User: The target is a HigB family toxin from a type II toxin-antitoxin system of Marinobacter: MRLVGRERVSSSNIGDPSAQAWLSVWMSEISEAQWSSPCDLLDHYPSAQDQGNGMFLFSIGDRGLYLEVLISFSQKIACILHISESNES
The starting binder is a nanobody: EVQLQASGGGLVQAGGSLRLSCAASRSFRDYIFYGWYRQAPGKQRELVASILGGDNTFYPDSVKGRFAISRDNAENTVYLQMNSLKPEDTAVYYCNTYDSGDQEFWGQGTQVTVSS

Structure prediction before any mutation:
């Protein structure tokens, strides 16, 4: 899929190296993905949360951090919006 | 370089409507994301409407059913129609885009004030 908004990851103040590694792998996987539907995404990321209308939350390595992503399956675009903490939703 | 100018803000009574515009200073490249954000004093900036790709729109629950985003590529303009406005919608509203080269652009804010 086409990934945009990568600078929102690189400019984030995440000091945890395991979270940074998870995000690096995630960015590589989404860029190579050919998902046609939310079902295809959830097959690959079963713990992802479908918020409706193309909004998805990805749990970052069980660290209480979430990656907020807007996805167009018809256009094959993923846009990184924000990294949030679970207690600051 | 692209400059975005948000306009259309103002003072409106609760229950009223406003239409915000975000105009580019030159012809758009194919932008793949358009977003409207708002920020009230002392609060974090929050997304209130977006278009991803051609047709994928998103609205948070706080404005769903009241706000509508649209675009006019011939006029290089993105719009935010705001209906049934509430005092809690009072904020500075900003537009944001990503182009096909993954470059981010922000407009200057326009003030929206909703009186009770």
């Amino acid at each position: 899929m086409r990934l945009v908004g990568r600078e929102r990851v690189s400019s984030s103040n995440i000091g945890d190296p395991s979270a940074q590694a998870w995000l690096s792998v995630w960015m590589s996987e989404i860029s190579e993905a050919q998902w046609s539907s939310p079902c295809d995404l959830l097959d690959h990321y079963p713990s992802a949360q479908d918020q409706g209308n193309g909004m998805f939350l990805f749990s970052i390595g069980d660290r209480g951090l979430y990656l907020e992503v807007l996805i167009s399956f018809s256009q094959k675009i993923a846009c990184i919006l924000h990294i949030s903490e679970s207690n600051e939703s | 370089e692209v400059q975005l100018q948000a306009s259309g803000g103002g003072l409106v009574q609760a229950g009223g409507s406003l239409r915000l515009s975000c105009a580019a200073s030159r012809s758009f490249r194919d932008y793949i994301f358009y977003g409207w954000y708002r920020q009230a004093p002392g609060k974090q900036r929050e997304l209130v409407a977006s278009i991803l790709g051609g047709d994928n729109t998103f609205y948070p629950d706080s404005v769903k059913g009241r706000f509508a985003i649209s675009r006019d590529n011939a006029e290089n303009t993105v719009y935010l129609q705001m209906n049934s406005l509430k005092p809690e919608d009072t904020a500075v509203y900003y537009c944001n885009t990503y182009d096909s080269g993954d470059q981010e652009f922000w407009g200057q804010g326009t003030q929206v004030t909703v009186s009770s």
Where do they meet?

Advisor: Numbering runs sequentially along each chain, not by an antibody scheme. Binder I32 and F33 in CDR1 and L52 and F58 in CDR2 cover a largely hydrophobic strand surface, including target V4, M55, L70, I77, C79 and L81. CDR3 meets a charged stretch containing target R2, E7 and R8. These structures and all the binding effects, however plausible, are computed predictions rather than measurements.

User: What would you expect G53->Y + Y98->W to do to binding strength?

Advisor: Probably weaken it greatly. In the starting sequence, binder G53 just grazes target Q75 and I77, while binder Y98 lies against target G5, E7 and R8, hydrogen bonding to the latter two. The mutant has no reliable modelled placement. Crowding or loss of the tyrosine hydroxyl could be responsible, but the swaps cannot be judged separately. Neither is kept.

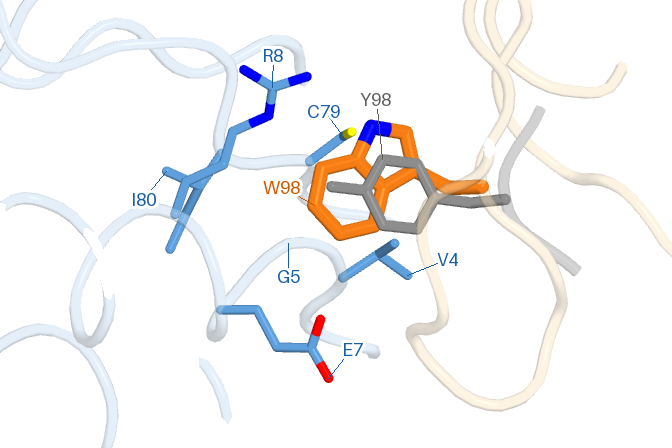
Binder Y98->W beside target V4, G5, E7 and R8, with the old side chain gray, the new one orange and target residues blue. The close-ups each come from a single predicted structure, whose polar contacts are dashed; a bond that most other predictions lack is treated as absent in the text.

User: Say what E104->H does to the interaction.

Advisor: It is predicted to tighten it. Binder E104 in CDR3 forms a salt bridge with target R8 but sits near the like charge of target E7. Histidine gives up the bridge and rests against E7, and binder Y98 gains contact with target V4. Relieving the repulsion seems to outweigh the lost bridge. This mutant becomes the parent sequence.

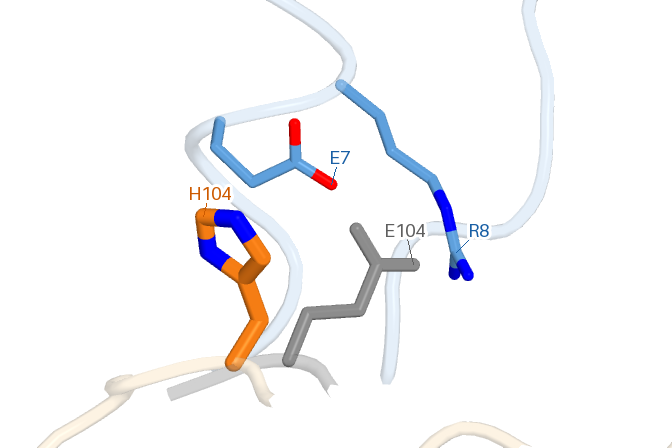
Binder E104->H beside target E7 and R8.

User: What happens when the binder carries G54->D?

Advisor: Binding probably deteriorates, so the parent sequence stays. Binder G54 in CDR2 makes a backbone hydrogen bond to target Q75. Aspartate keeps it, packs against Q75 and adds a hydrogen bond to target S72. These added contacts do not explain the decline.

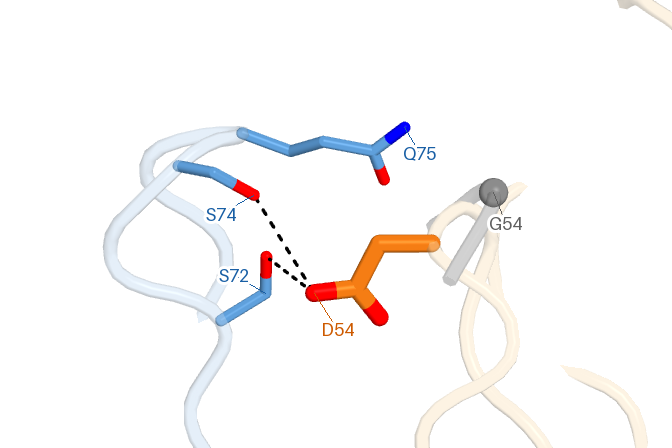
Binder G54->D beside target S72, S74 and Q75.

User: Characterise the effect of I32->A + L52->Y.

Advisor: Strongly unfavourable in the prediction, and both swaps are dropped. Binder I32 touches target R2, V4 and I77, and binder L52 nestles among target L70, I71, S72 and I77. No dependable bound arrangement emerges for the mutant. Alanine may leave a gap, or tyrosine may overfill the space that leucine occupies.

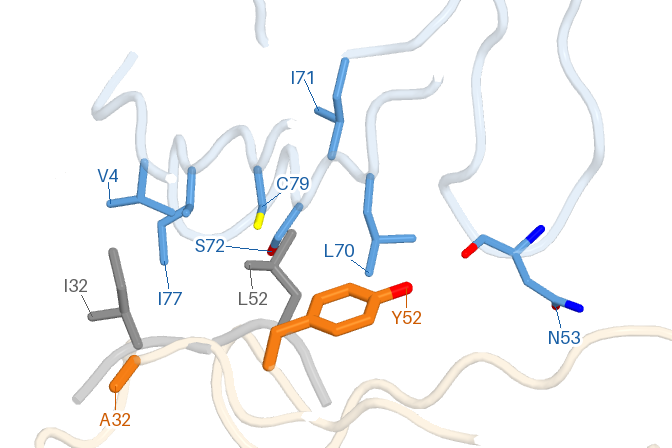
Binder I32->A + L52->Y laid onto the parent's pose, near target V4, L70, S72 and I77.

User: What would you expect from D55->T, if anything?

Advisor: Probably no real change in binding. Binder D55 has no persistent target contact here, and threonine only brushes target Q75, so there appears to be little to lose or gain. The parent sequence keeps its aspartate.

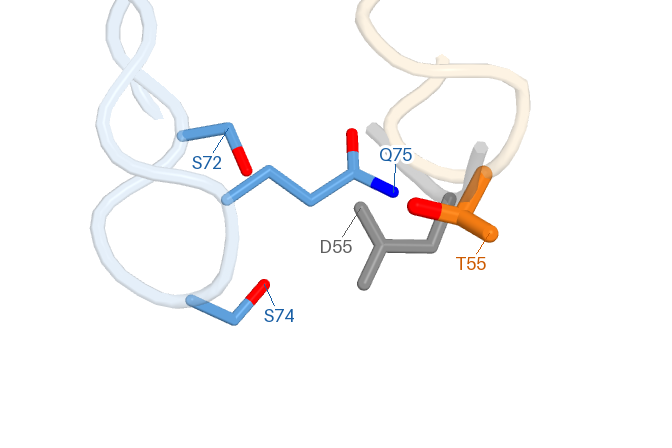
Binder D55->T beside target S72, S74 and Q75.

User: Say what S50->W + Y98->L does to the interaction.

Advisor: It is predicted to loosen it severely, and the mutant is discarded. Binder S50 in CDR2 scarcely reaches target L70, whereas binder Y98 spans target V4, G5, E7 and R8. The mutant cannot be placed with confidence. Leucine cannot supply the tyrosine's side-chain hydrogen bonds, and tryptophan may not fit in place of a small serine; either could account for the loss.

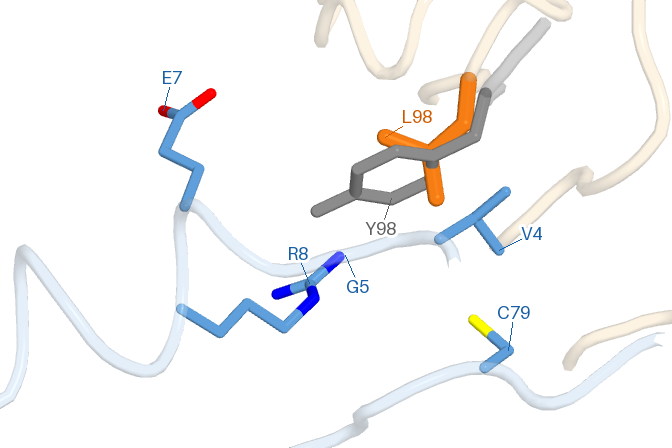
Binder Y98->L beside target V4, G5, E7 and R8.

User: What happens to binding with F33->I?

Advisor: It probably deteriorates sharply, so phenylalanine stays. Binder F33 lies on target C79 and L81, and this swap alone leaves no trustworthy model of the complex. Isoleucine is hydrophobic too, which suggests that the patch needs the reach or flat face of the ring.

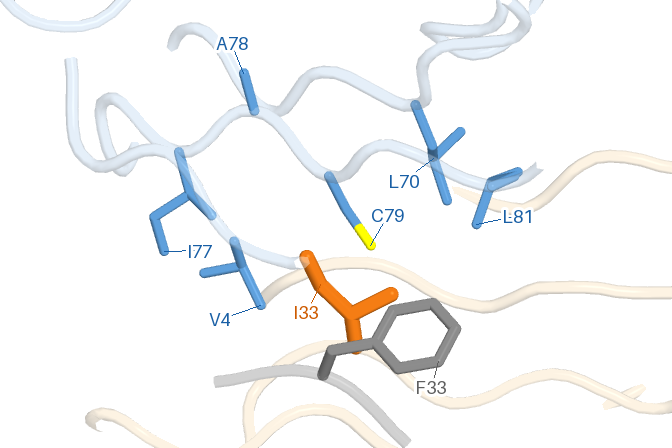
Binder F33->I beside target L70, I77, C79 and L81.

User: Characterise the effect of I32->T + L52->Y.

Advisor: Very unfavourable: predicted binding suffers badly, and the parent sequence stands. The packing of binder I32 and L52 around target I77 gives way to an uncertain placement. Both mutants with tyrosine at binder position 52 fare poorly, casting suspicion on its bulk, but both also alter position 32.

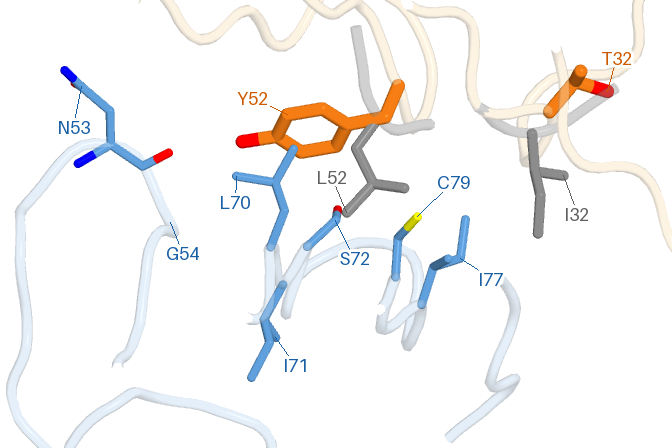
Binder I32->T + L52->Y laid onto the parent's pose, near target L70, I71, S72 and I77.

User: What would you expect F58->M + H104->Y to do?

Advisor: Probably weaken binding, so neither is kept. Binder F58 contacts target M55 and L70, but methionine retains only M55. Tyrosine at binder position 104 touches target E7 as histidine does. Elsewhere, binder I32 loses target R2, and binder Y98 stops packing against target R8. Thinner packing may explain the result, though neither swap is isolated.

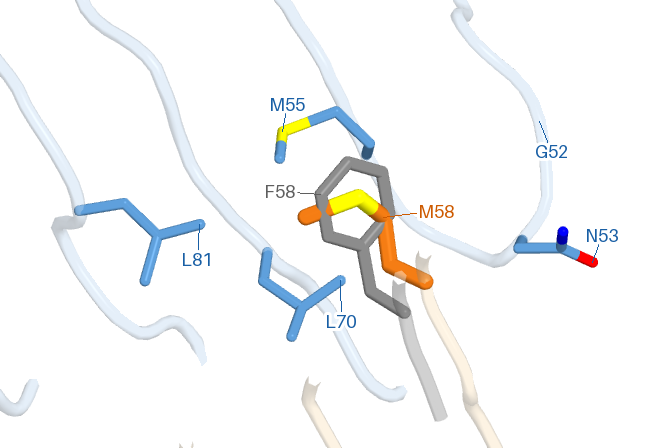
Binder F58->M beside target M55, L70 and L81.

User: Say what G54->S + S100->D does to the interaction.

Advisor: Nothing notable; the modelled interaction holds. Binder position 54 keeps its backbone hydrogen bond to target Q75, and binder position 100 keeps its own to target R2, as main-chain bonds often can. Binder L52 gains a backbone bond to target Q75, while binder positions 32 and 100 stop packing against target R2. The aspartate forms no salt bridge with that arginine. The parent sequence is unchanged.

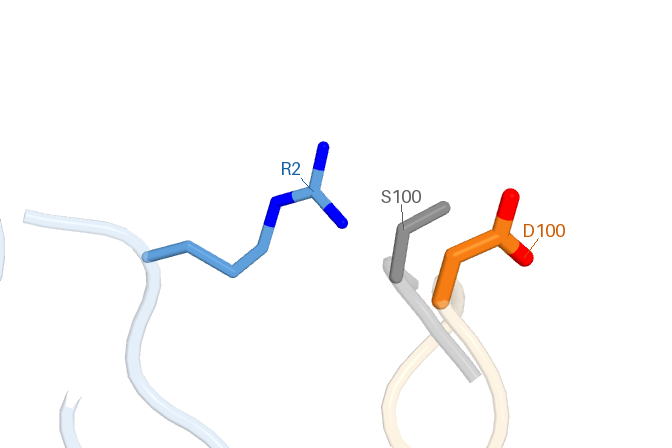
Binder S100->D beside target R2.

User: What happens when the binder carries L52->G + D99->Y?

Advisor: Binding probably falls steeply, and the mutant is set aside. It has no credible docked position. Glycine removes the side chain that fits among target L70, I71, S72 and I77, while binder D99 only skims target V4. Losing the leucine looks the likelier cause, though the new tyrosine could contribute.

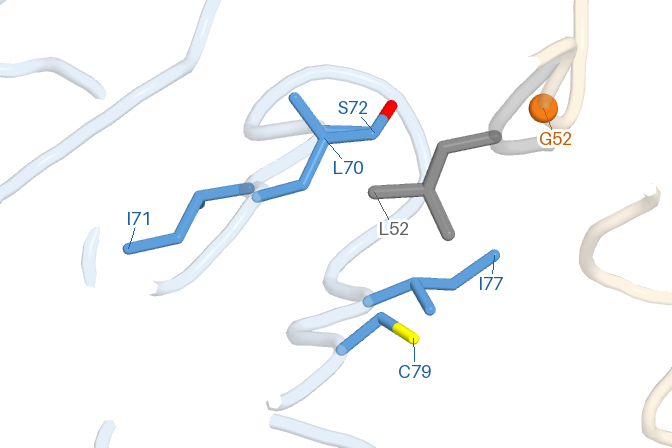
Binder L52->G laid onto the parent's pose, near target L70, I71, S72, I77 and C79.

User: Characterise the effect of Y98->T + D99->I.

Advisor: Unfavourable: binding is expected to suffer, so the parent sequence remains. Threonine keeps only target V4 from the contacts of binder Y98, losing the hydrogen bonds to target E7 and R8, and binder I99 finds no lasting partner. Hydrogen bonds from binder Y37 to target R8 and binder S100 to target R2 also go. Binder F33 and D102 gain contacts, apparently too little to make up for the tyrosine's reach.

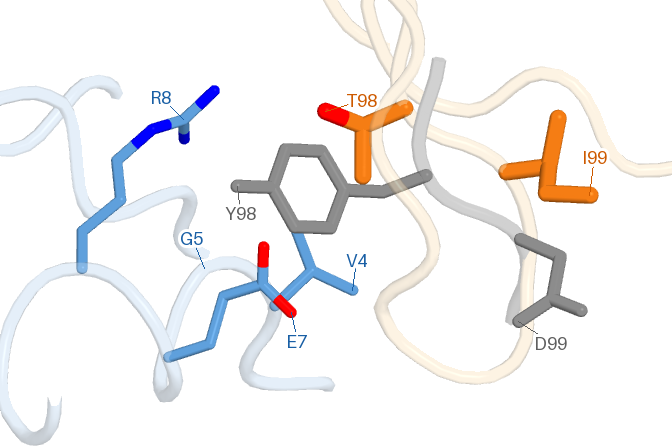
Binder Y98->T + D99->I beside target V4, G5, E7 and R8.

User: What would you expect I32->V + F58->Y to do?

Advisor: Probably strengthen binding. The shorter binder V32 keeps target V4 and I77 but lets go of target R2. Binder Y58 covers target M55 and L70 as phenylalanine does. Both swaps preserve the hydrophobic packing, but the contacts do not show why binding should improve or which swap matters. This mutant becomes the parent sequence.

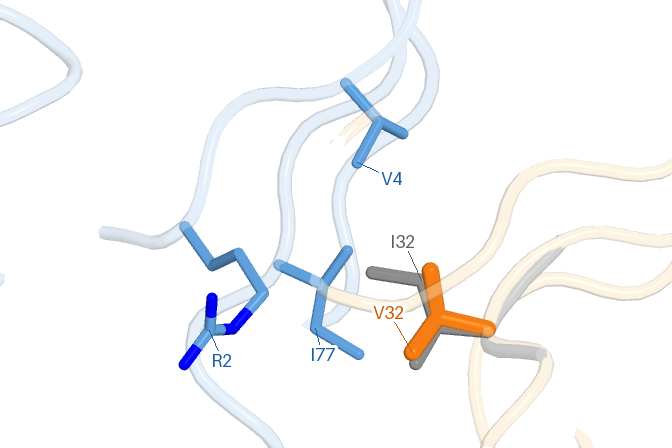
Binder I32->V beside target R2, V4 and I77.

User: Say what G54->S does on its own.

Advisor: Nothing notable is predicted. Serine keeps the backbone hydrogen bond to target Q75 and adds one from its side chain, while binder D102 gains one to the backbone of target R6. Such bonds may merely replace bonds to water. The swap is not carried forward.

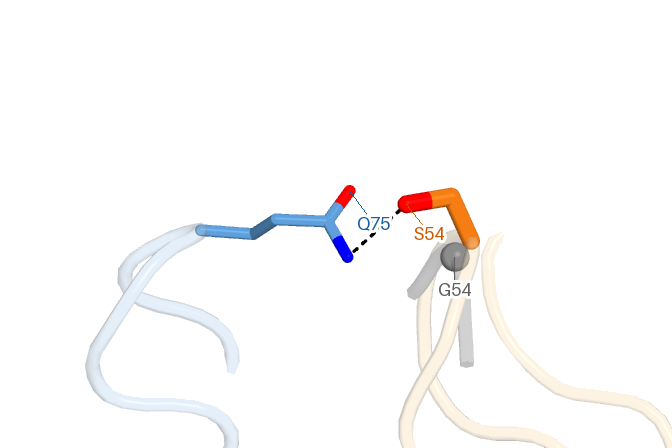
Binder G54->S beside target Q75.

User: What happens to binding with S100->W + D102->Q?

Advisor: It probably deteriorates greatly, and both swaps are dropped. Tryptophan spreads over target R2, V4 and I77 but loses the serine's backbone bond to R2. Glutamine bonds to the backbone of target L3, G5 and R6 but gives up the salt bridge that binder D102 makes with R6. Binder F33 and Y98 gain contacts, yet binder Y37 and N96 lose their hydrogen bonds to target R8. The new contacts seem a poor trade for that polar network.

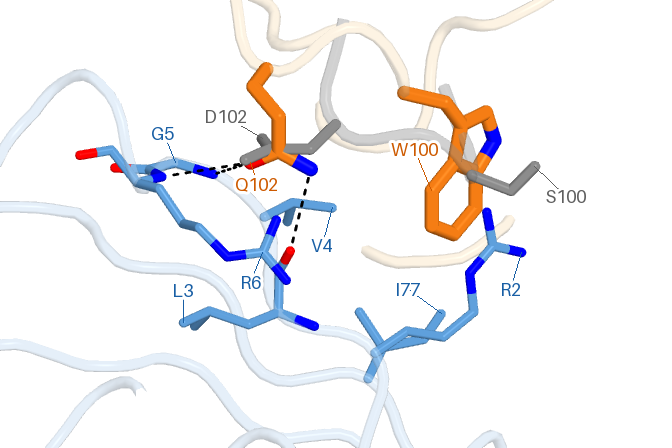
Binder S100->W + D102->Q beside target R2, L3, V4, G5, R6 and I77.

User: Characterise the effect of G54->D + N56->I.

Advisor: Strongly favourable: predicted binding improves greatly, making this the parent sequence. Binder N56 hydrogen bonds to the backbone of target I71; isoleucine instead packs against target G54, L70 and S72. Binder D54 keeps the backbone bond to target Q75, and binder D55 now hydrogen bonds to target S72 and S74, although binder L47 loses touch with target L81. Since G54->D alone is unfavourable in an earlier parent, isoleucine extending the hydrophobic patch is the likelier source of the gain, but the swaps may cooperate.

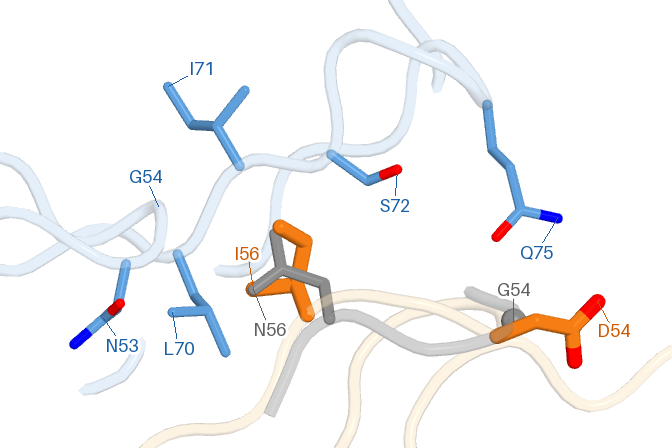
Binder G54->D + N56->I beside target G54, L70, I71, S72 and Q75.

User: What would you expect F33->L + D54->E to do?

Advisor: Probably weaken binding a great deal, so neither is kept. Binder L33 reaches target C79 but no longer L81, and binder E54 loses the backbone bond to target Q75, hardly touching it. Binder N96 also loses its bond to target R8. This fits the need for a ring suggested by F33->I, though glutamate may share the blame.

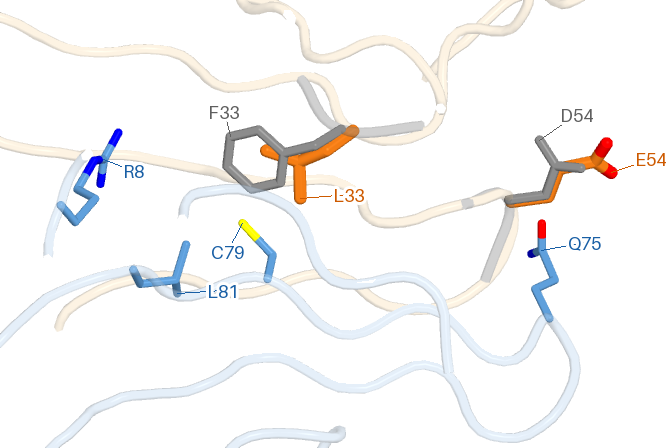
Binder F33->L + D54->E beside target R8, Q75, C79 and L81.

User: Which design comes out best overall?

Advisor: The one carrying I32->V + G54->D + N56->I + F58->Y + E104->H. It is predicted to bind far better than the start, with a confidently modelled interface.
Its sequence is: EVQLQASGGGLVQAGGSLRLSCAASRSFRDYVFYGWYRQAPGKQRELVASILGDDITYYPDSVKGRFAISRDNAENTVYLQMNSLKPEDTAVYYCNTYDSGDQHFWGQGTQVTVSS

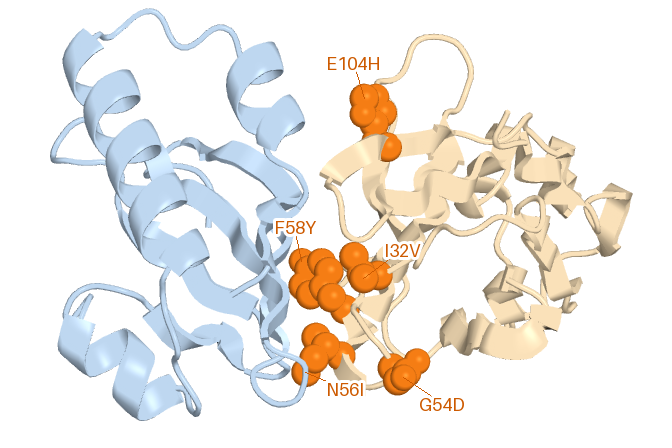
The final complex, with the target pale blue, the binder pale orange and side chains that differ from the start as orange spheres.

User: What does this target want from a binder?

Advisor: The predictions favour closely fitted hydrophobic side chains over the target's strands. The clearest case is the ring of binder F33 on target C79 and L81. Paired swaps also point to a branched aliphatic residue at binder position 32 against target V4 and I77, leucine at 52 and isoleucine at 56 around target L70, and an aromatic ring at 58 against target M55.

At the charged stretch, they favour keeping binder Y98 across target E7 and R8, binder Y37 and N96 bonded to target R8, and binder D102 paired with target R6. Histidine suits binder position 104 better than glutamate does, probably because target E7 is close.

They argue against replacing binder F33 with an aliphatic residue. With less certainty, they also disfavour enlarging or removing the side chain of binder L52, replacing binder Y98, and putting tryptophan at binder position 50 or 100. Extra hydrogen bonds from binder position 54 bring no predicted gain by themselves.